The target is a RelE family toxin of a type II toxin-antitoxin system from Candidatus Nanohaloarchaeota archaeon SVXNc.

Target sequence: MEIVVEPGAKQDLKEIEGPVRQTIGKAIENLAEDPLPENSYVIYLPDNTEIQVLKLQEEDRNSKLNHRVTYDIVENDHVRVYGVFSRQSGYQNIKQNTAKRVE

Starting antibody Fv, with heavy and light chains each numbered sequentially: VH: QVQLQQSGAEVKKPGESLKISCKGSGYTFTEHSIGWVRQMPGKGLEWMGIILIGKSVSRYSPSFQGQVTISADKSISTAYMQWSSLKASDTAMYYCARVVFLEKPGDPDVYGFAFDIWGQGTMVTVSS VL: DIQMTQSPSTLSASVGDRVTITCRASQSYNTIFAWYQQKPGKAPKLLIYQNTKLQSGVPSRFSGSESGTEFTLTISSLQPDDFATYYCQQSRSFTSTFGQGTKLEIK

The two are predicted to dock like this:
Amino acid sequence: MEIVVEPGAKQDLKEIEGPVRQTIGKAIENLAEDPLPENSYVIYLPDNTEIQVLKLQEEDRNSKLNHRVTYDIVENDHVRVYGVFSRQSGYQNIKQNTAKRVE
Amino acid sequence: QVQLQQSGAEVKKPGESLKISCKGSGYTFTEHSIGWVRQMPGKGLEWMGIILIGKSVSRYSPSFQGQVTISADKSISTAYMQWSSLKASDTAMYYCARVVFLEKPGDPDVYGFAFDIWGQGTMVTVSS
Amino acid sequence: DIQMTQSPSTLSASVGDRVTITCRASQSYNTIFAWYQQKPGKAPKLLIYQNTKLQSGVPSRFSGSESGTEFTLTISSLQPDDFATYYCQQSRSFTSTFGQGTKLEIK
């Protein structure tokens, strides 16, 4: 399955420091082989659209990895990545920014 | 009104194939997932798997991986479960149910689902 | 791999009794719990979802609670219609497990 990274998600990744960005990038690439990994789930956007979320977090309090990747699965054809957000930005922010990019 | 209508009861012999159906009405079928649940006679409920209808992606319980195929035909709002070769141990009631994905209140990182609407069940009997 | 132990497997009670059914999970975080009622020959019916939330149309005598790894369904004053089998369900991501069931019988 192919991975399509939207321009907004590419920009999100550029703002993340190199080691953390590489970890996130590898996790995104793995969606090509498994689009519903154990650390993924569904959220509803404000218009009730279902969107997949990949949870990337380490339990170490000093770890900088605490991010959510919003994506969609297009008919077993490709995965479309809409955004990469720090969890600290809050789910309302994650949902609102993803909704703008899904259009 | 939201409904899931399942195909009628089946009586089969070991080694035969079978495909049972679950038709959704009263809602936009492709906007929801469908789960499948087995109940052997006199026994409890067993989760078998889930299909995200609009995404055409399925996930199976480890106990049922490779044993059945879950699929759907979006054009007729119908999900399916299929066996290529039935065994006597497949004798059971099979339910389809509509999935509602859920976040835990106060902790949106806690996620899962429940089954809010159930089909009436399809009894499958496999005997010689 | 979350394991569920539902207890008791059978419960005898009288109309008007307060009854409690328990599910214990191997882990309590990152999962969603639900409770179902099933009568003989009928499909299960959702009672409680999101751990403690009452499904629309379910009488207020039903409630759900959680404490650590223990999840409890309570019926505050048992009615004749409540004699059935009850199942807990936990789910995480796209997978789920049911408890073994509790048959609630008239005493």
């Amino acid at each position: 399955m192919e991975i399509v990274v939207e321009p907004g998600a590419k920009q999100d990744l550029k703002e993340i420091e190199g080691p953390v960005r590489q970890t996130i990038g590898k996790a995104i690439e793995n969606l090509a082989e498994d689009p519903l990994p154990e650390n993924s789930y569904v959220i509803y956007l404000p218009d009730n659209t279902e969107i997949q979320v990949l949870k990337l977090q380490e339990e170490d309090r000093n770890s900088k990895l605490n991010h959510r990747v919003t994506y969609d699965i297009v008919e077993n054809d490709h995965v479309r990545v809409y955004g990469v957000f720090s969890r600290q930005s809050g789910y309302q922010n994650i949902k609102q920014n993803t909704a703008k990019r899904v259009e | 009104q939201v409904q899931l209508q399942q195909s009628g009861a089946e009586v089969k012999k070991p080694g035969e194939s079978l495909k049972i159906s679950c038709k959704g009405s009263g809602y936009t079928f492709t906007e929801h997932s469908i789960g499948w649940v087995r109940q052997m006679p006199g026994k409890g409920l067993e989760w078998m798997g889930i299909i995200l209808i609009g995404k055409s992606v399925s996930r199976y319980s480890p106990s049922f991986q490779g044993q059945v195929t879950i699929s759907a035909d979006k054009s007729i709002s119908t999900a399916y479960m299929q066996w290529s070769s039935l065994k006597a141990s497949d004798t059971a009631m099979y339910y389809c149910a509509r999935v509602v994905f859920l976040e835990k209140p106060g902790d949106p990182d806690v996620y899962g689902f429940a089954f809010d609407i159930w089909g009436q069940g399809t009894m499958v009997t496999v005997s010689s | 791999d979350i394991q569920m132990t539902q207890s008791p497997s059978t419960l005898s009670a009288s109309v008007g009794d307060r009854v409690t059914i328990t599910c214990r999970a191997s882990q309590s975080y990152n999962t969603i719990f639900a409770w179902y009622q099933q009568k003989p020959g009928k499909a299960p019916k959702l009672l409680i979802y999101q751990n403690t939330k009452l499904q629309s149309g379910v009488p207020s005598r039903f409630s759900g609670s959680e404490s650590g790894t223990e999840f409890t369904l309570t019926i505050s004053s048992l009615q004749p219609d409540d004699f059935a089998t009850y199942y807990c369900q936990q789910s995480r991501s796209f997978t789920s497990t049911f408890g073994q069931g509790t048959k609630l019988e008239i005493k």

All structures and outcomes here come from computational prediction, and none has been measured in an assay.

## Design 1

The first design has arginine in place of heavy Leu52, which rests against target Leu36, and isoleucine in place of light Tyr29, which has no steady contact. It is predicted to bind more tightly than the start and becomes the running best. Arg52 keeps the Leu36 contact, adding a salt bridge to target Glu50 and a hydrogen bond to target Gln52. These may help, though Ile29 could also contribute indirectly.

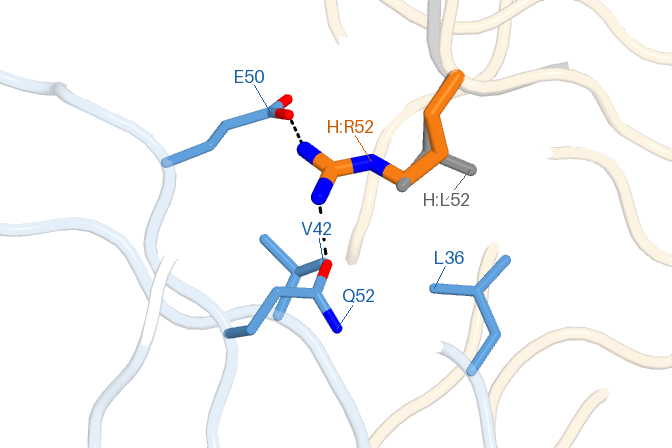
Arginine (orange) in place of heavy Leu52 (gray), with target Leu36, Glu50 and Gln52 (blue). The close-ups each come from a single predicted structure, whose polar contacts are dashed; the text counts only contacts that most of the models share.

## Design 2

Phenylalanine goes in place of heavy Ser56, which hydrogen-bonds to target Glu75, and tyrosine in place of light Phe94, which lies against target Leu36, Ser40, Tyr41 and Val42. The calculation strongly disfavors the pair. Tyr94 keeps those neighbors, while Phe56 touches target Glu75 and Asn76 without the hydrogen bond. Losing that bond or burying the new hydroxyl could be costly.

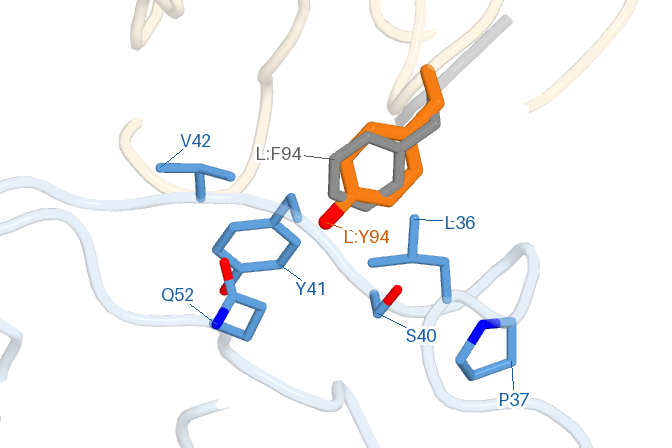
Tyrosine in place of light Phe94, with target Leu36, Ser40, Tyr41 and Val42.

## Design 3

This design puts lysine in place of heavy Arg52, the partner of target Glu50 and Gln52, and phenylalanine in place of light Ser93, which hydrogen-bonds to the target backbone at Glu38 and Ser40. It is predicted to bind much more weakly. Lys52 preserves arginine's interactions, whereas Phe93 trades the backbone bonds for packing against target Ser40, Tyr41 and Lys55, making it the likelier cause.

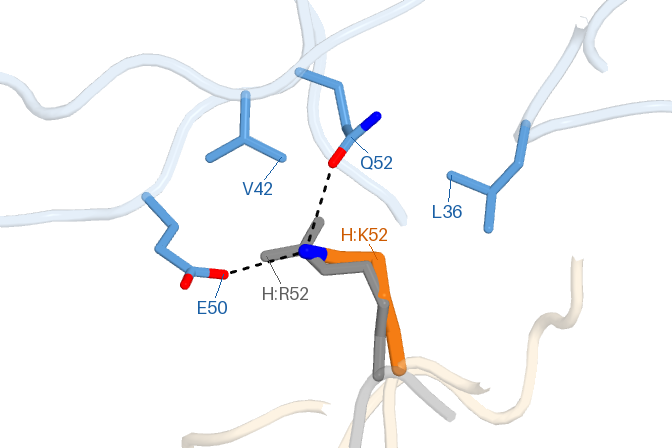
Lysine in place of heavy Arg52, with target Leu36, Glu50 and Gln52.

## Design 4

Leucine returns in place of heavy Arg52, which bonds to target Glu50 and Gln52, and histidine goes in place of heavy Tyr111, which touches target Tyr41 and Ile43. The calculation favors this design, and it becomes the running best. Leu52 touches only target Leu36, and His111 only Tyr41. Elsewhere, heavy Glu103 gains a salt bridge to target Lys95, and light Arg92 no longer sits near the like charge of target Lys55. Better charge pairing may outweigh the lost bonds.

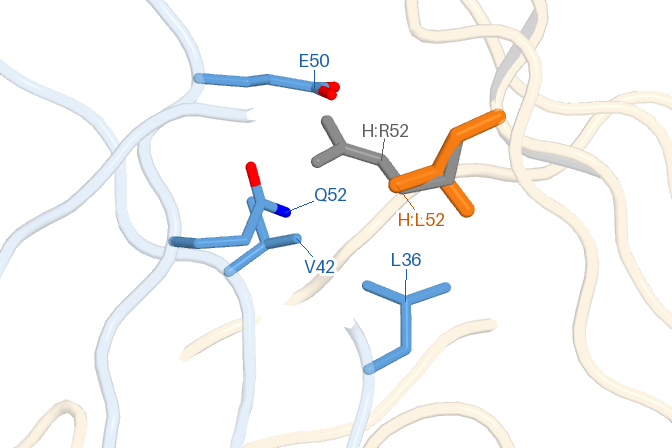
Leucine in place of heavy Arg52, with target Leu36, Glu50 and Gln52.

## Design 5

Tryptophan in place of heavy Phe101 accompanies arginine in place of light Ser93. Phe101 lies against target Val42, Tyr44 and Glu50, and Ser93 bonds to the target backbone. Predicted binding is about the same, so design 4 remains the running best. Trp101 adds a hydrogen bond to Glu50, while Arg93 loses the bond to target Ser40 and brings positive charge near target Lys55. The effects may cancel, or both may be small.

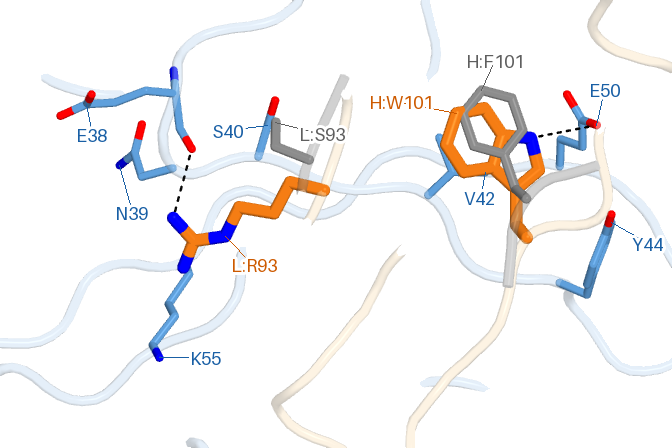
Tryptophan in place of heavy Phe101 and arginine in place of light Ser93, with target Glu38, Tyr44, Glu50 and Lys55.

## Design 6

Tyrosine goes in place of both heavy Lys55 and heavy His111. The lysine forms a salt bridge with target Asp72 and touches target Gln52 and Ile73, while the histidine rests on target Tyr41. The result is strongly disfavored by the calculation. Tyr55 keeps those neighbors and bonds to the backbone of target Glu50, but offers Asp72 no charge. With Tyr111 back, both charge improvements of design 4 also disappear, so either substitution could be responsible.

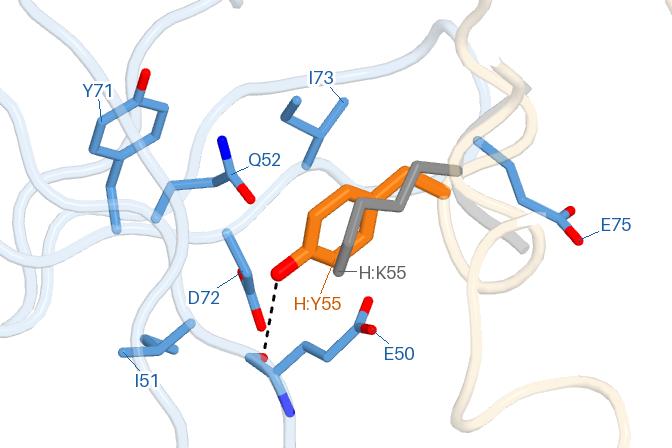
Tyrosine in place of heavy Lys55, with target Glu50, Gln52, Asp72 and Ile73.

## Design 7

Here threonine stands in place of heavy Glu103, and tyrosine in place of heavy Asp109. Glu103 pairs with target Lys95 and bonds to the backbone of target Tyr44. Asp109 forms salt bridges with target Arg68 and Arg87 and hydrogen bonds with target Tyr41 and Tyr91. Binding is predicted to be far weaker. Thr103 only grazes Tyr91, and Tyr109 simply leans on Arg87. This basic patch probably needs acidic partners.

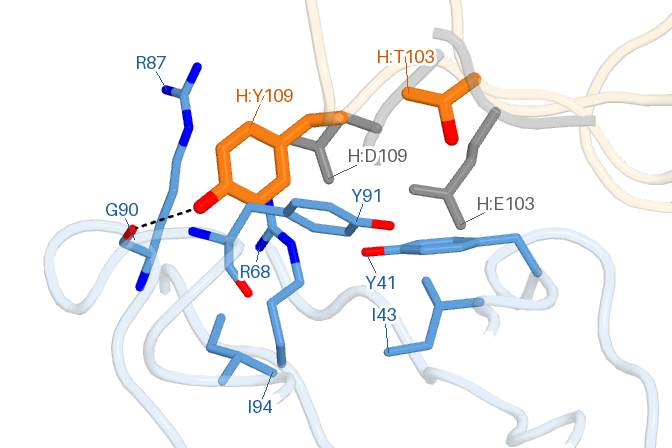
Threonine in place of heavy Glu103 and tyrosine in place of heavy Asp109, with target Arg68, Arg87 and Tyr91.

## Design 8

Tyrosine in place of heavy Lys55 now comes with leucine in place of heavy Glu103. The old residues pair with target Asp72 and Lys95, respectively. The calculation disfavors this by a wide margin. Tyr55 lies against target Gln52, Asp72 and Ile73, and Leu103 against target Tyr41 and Ile43. Packing seems a poor substitute for the salt bridges.

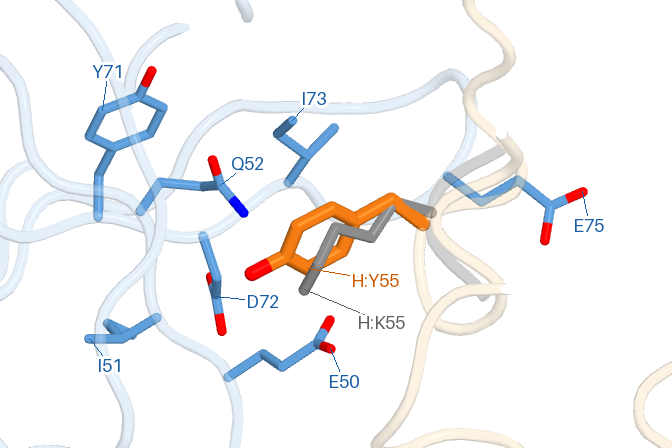
Tyrosine in place of heavy Lys55, with target Gln52, Asp72 and Ile73.

## Design 9

The substitutions are threonine in place of heavy Leu52, which touches target Leu36, and serine in place of heavy Asp109, the partner of target Arg68 and Arg87. The design is predicted to bind much more weakly. Both smaller residues scarcely reach the target. As in design 7, losing the aspartate's charge is a plausible cause, though poorer cover of Leu36 may add to it.

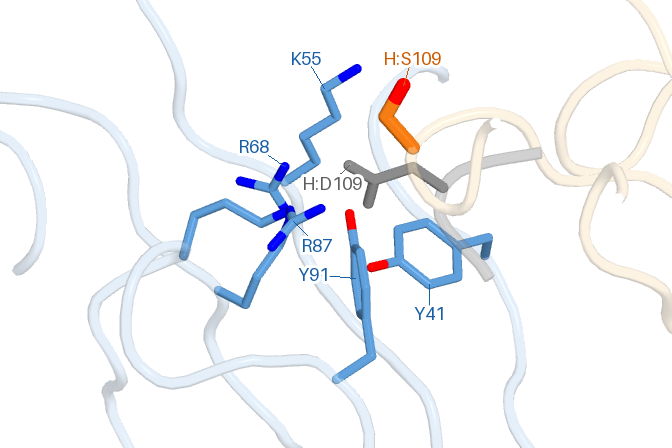
Serine in place of heavy Asp109, with target Lys55, Arg68, Arg87 and Tyr91.

## Design 10

Isoleucine goes in place of heavy Val57, which sits against target Leu36 and Ile73, and leucine in place of heavy His111, beside target Tyr41. This combination is heavily disfavored by the calculation. Both residues keep their contacts, and Ile57 also reaches target Pro35, so the contacts do not explain the drop.

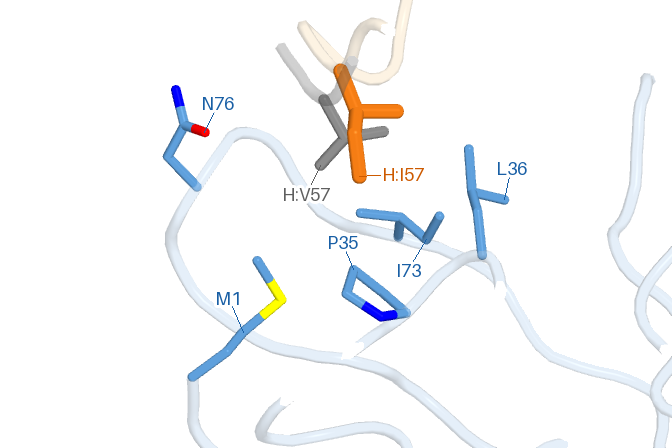
Isoleucine in place of heavy Val57, with target Pro35, Leu36 and Ile73.

## Design 11

This design has isoleucine in place of heavy Ser58, which grazes target Leu36, and leucine in place of light Phe94, which spans target Leu36 and Ser40 through Val42. The calculation shows no clear preference, and neither substitution is kept. Ile58 stays marginal, and Leu94 retains only Leu36, suggesting that the ring's wider reach is dispensable.

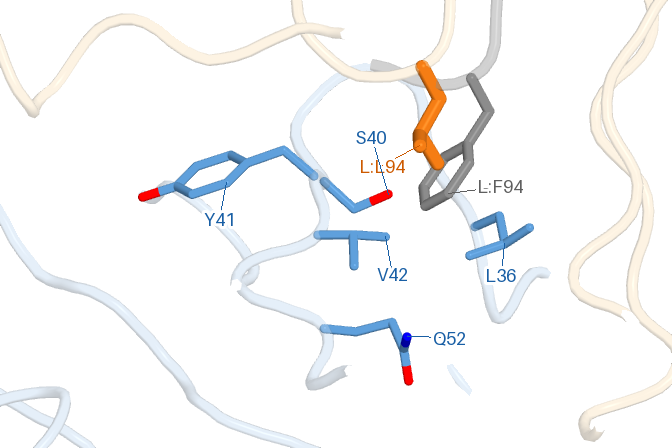
Leucine in place of light Phe94, with target Leu36, Ser40, Tyr41 and Val42.

## Design 12

Histidine in place of heavy Lys55, the partner of target Asp72, joins tyrosine in place of heavy Ser56, which now only brushes target Glu75 and Asn76. The pair is predicted to bind more weakly. His55 hydrogen-bonds to target Gln52, Asp72 and the Ile73 backbone, and Tyr56 rests on Glu75. A mostly neutral histidine may be unable to make up for the salt bridge.

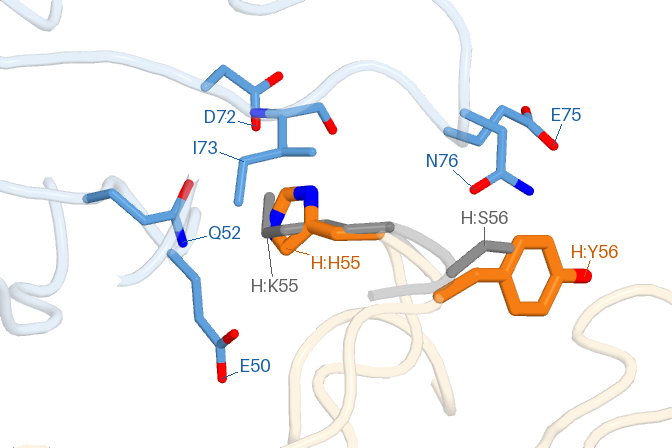
Histidine in place of heavy Lys55 and tyrosine in place of heavy Ser56, with target Gln52, Asp72 and Glu75.

## Design 13

Tryptophan again goes in place of heavy Phe101, beside target Val42, Tyr44 and Glu50, now with alanine in place of light Ser93, which bonds to the target backbone. Predicted binding is essentially unchanged, and the running best stands. Trp101 again bonds to Glu50, while Ala93 gives up serine's hydrogen bonds. Those bonds may matter little, unless tryptophan masks their loss.

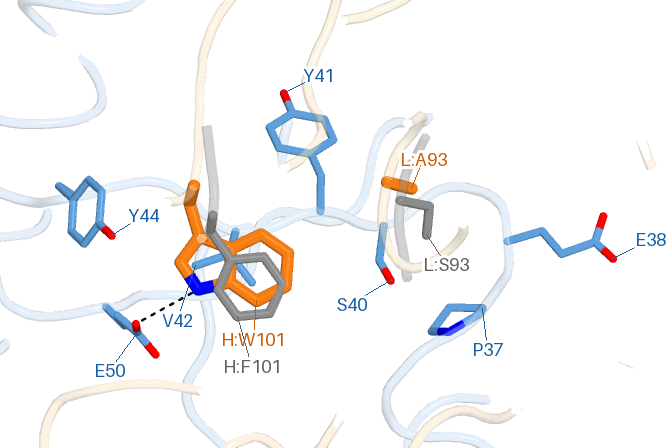
Tryptophan in place of heavy Phe101 and alanine in place of light Ser93, with target Ser40, Val42, Tyr44 and Glu50.

## Design 14

Serine stands in place of heavy Gly54, which hardly reaches target Glu75, and tyrosine in place of heavy His111, next to target Tyr41. The calculation disfavors the design. Ser54 skims target Glu50 and Tyr111 stays on Tyr41, but heavy Asp109 loses its hydrogen bond to target Tyr91. The larger ring may disturb its own loop, although Ser54 cannot be excluded.

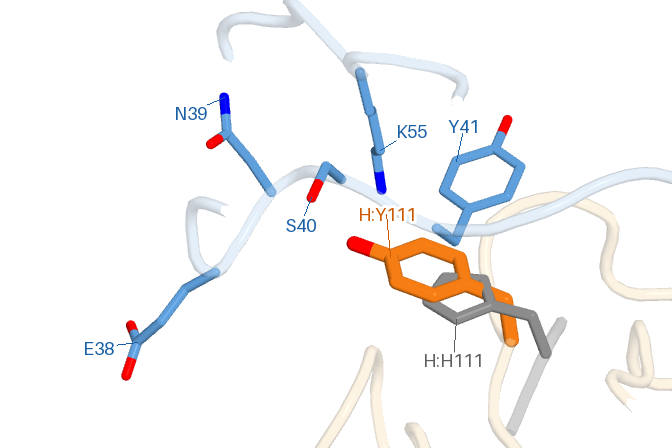
Tyrosine in place of heavy His111, with target Ser40, Tyr41 and Lys55.

## Design 15

Asparagine goes in place of heavy Lys55, which pairs with target Asp72, and phenylalanine in place of heavy His111, which touches target Tyr41. Much weaker binding is predicted. Asn55 reduces the salt bridge to a hydrogen bond, and Phe111 adds contact with target Ile43 and Tyr91. The missing charge, the bulkier ring or both could account for the loss.

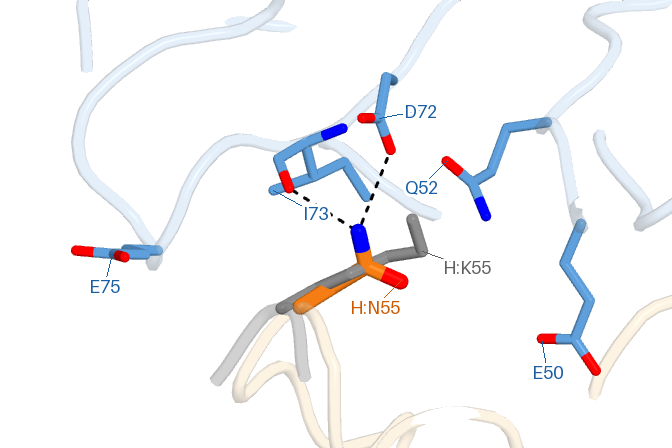
Asparagine in place of heavy Lys55, with target Gln52, Asp72 and Ile73.

## Design 16

Lysine in place of heavy Val57, which touches target Leu36 and Ile73, comes with tyrosine in place of heavy His111, beside target Tyr41. The calculation strongly disfavors them. Lys57 adds target Pro35 to its neighbors, and Tyr111 adds target Ile43 and Tyr91. Placing a charge among nonpolar residues is probably costly, and losing the histidine may contribute.

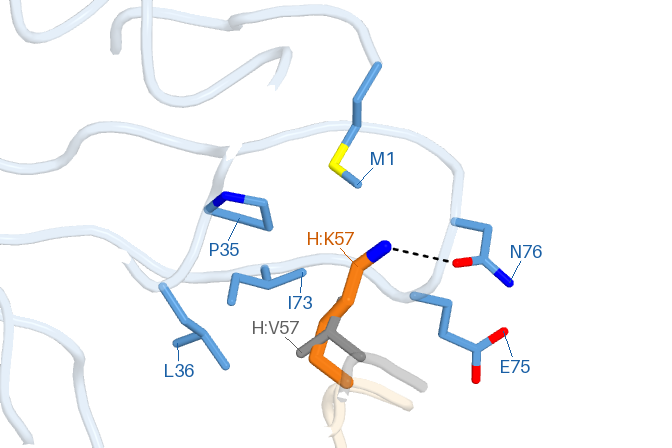
Lysine in place of heavy Val57, with target Pro35, Leu36 and Ile73.

## Design 17

This design has tyrosine in place of heavy His32 and leucine in place of light Ile32. Neither old residue consistently touches the target. It is predicted to bind more tightly and becomes the running best. The new residues also lack steady contacts, so direct interactions do not explain the gain; they may help position the binding loops.

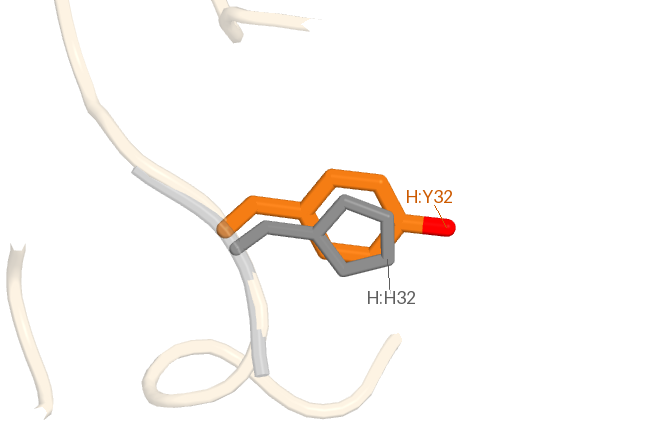
Tyrosine in place of heavy His32, with no target residue near enough to be drawn.

## The overall best

Design 17 is the overall best and is predicted to bind far more tightly than the start, with a confidently modelled interface. It carries light Ile29, light Leu32, heavy Tyr32 and heavy His111, while heavy Leu52 is back as it began.

Final sequences: VH: QVQLQQSGAEVKKPGESLKISCKGSGYTFTEYSIGWVRQMPGKGLEWMGIILIGKSVSRYSPSFQGQVTISADKSISTAYMQWSSLKASDTAMYYCARVVFLEKPGDPDVHGFAFDIWGQGTMVTVSS VL: DIQMTQSPSTLSASVGDRVTITCRASQSINTLFAWYQQKPGKAPKLLIYQNTKLQSGVPSRFSGSESGTEFTLTISSLQPDDFATYYCQQSRSFTSTFGQGTKLEIK

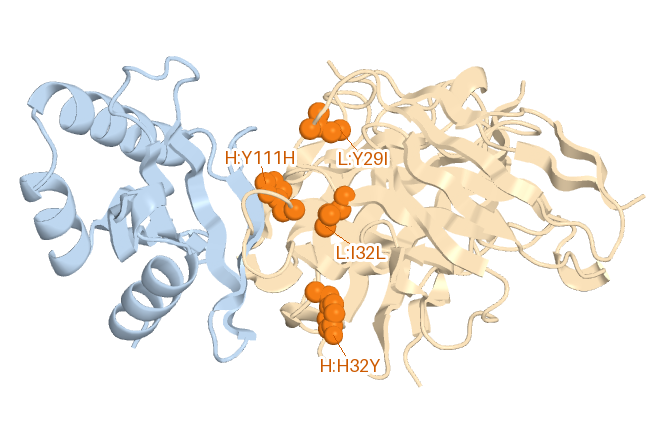
The final complex, with the target pale blue, the binder pale orange and side chains that differ from the start as orange spheres.

## What this target wants

The predictions favor matched charges: heavy Lys55 against target Asp72, heavy Asp109 against target Arg68 and Arg87, and heavy Glu103 against target Lys95. Every design that removes one of these is disfavored, even with new packing or hydrogen bonds. Because substitutions come in pairs, each position's role remains an inference.

The calculation also favors compact nonpolar residues around target Leu36, namely heavy Leu52 and Val57, and histidine at heavy 111 against target Tyr41. Heavy 101 accepts phenylalanine or tryptophan over target Val42 and Tyr44. Light 93 tolerates serine, alanine or arginine, and light 94 phenylalanine or leucine. Loop positions outside the contact surface can also improve predicted binding.

The predictions argue against neutralizing the salt bridges, enlarging or charging heavy 57, replacing heavy His111, and placing aromatic rings at heavy 56 or light 93.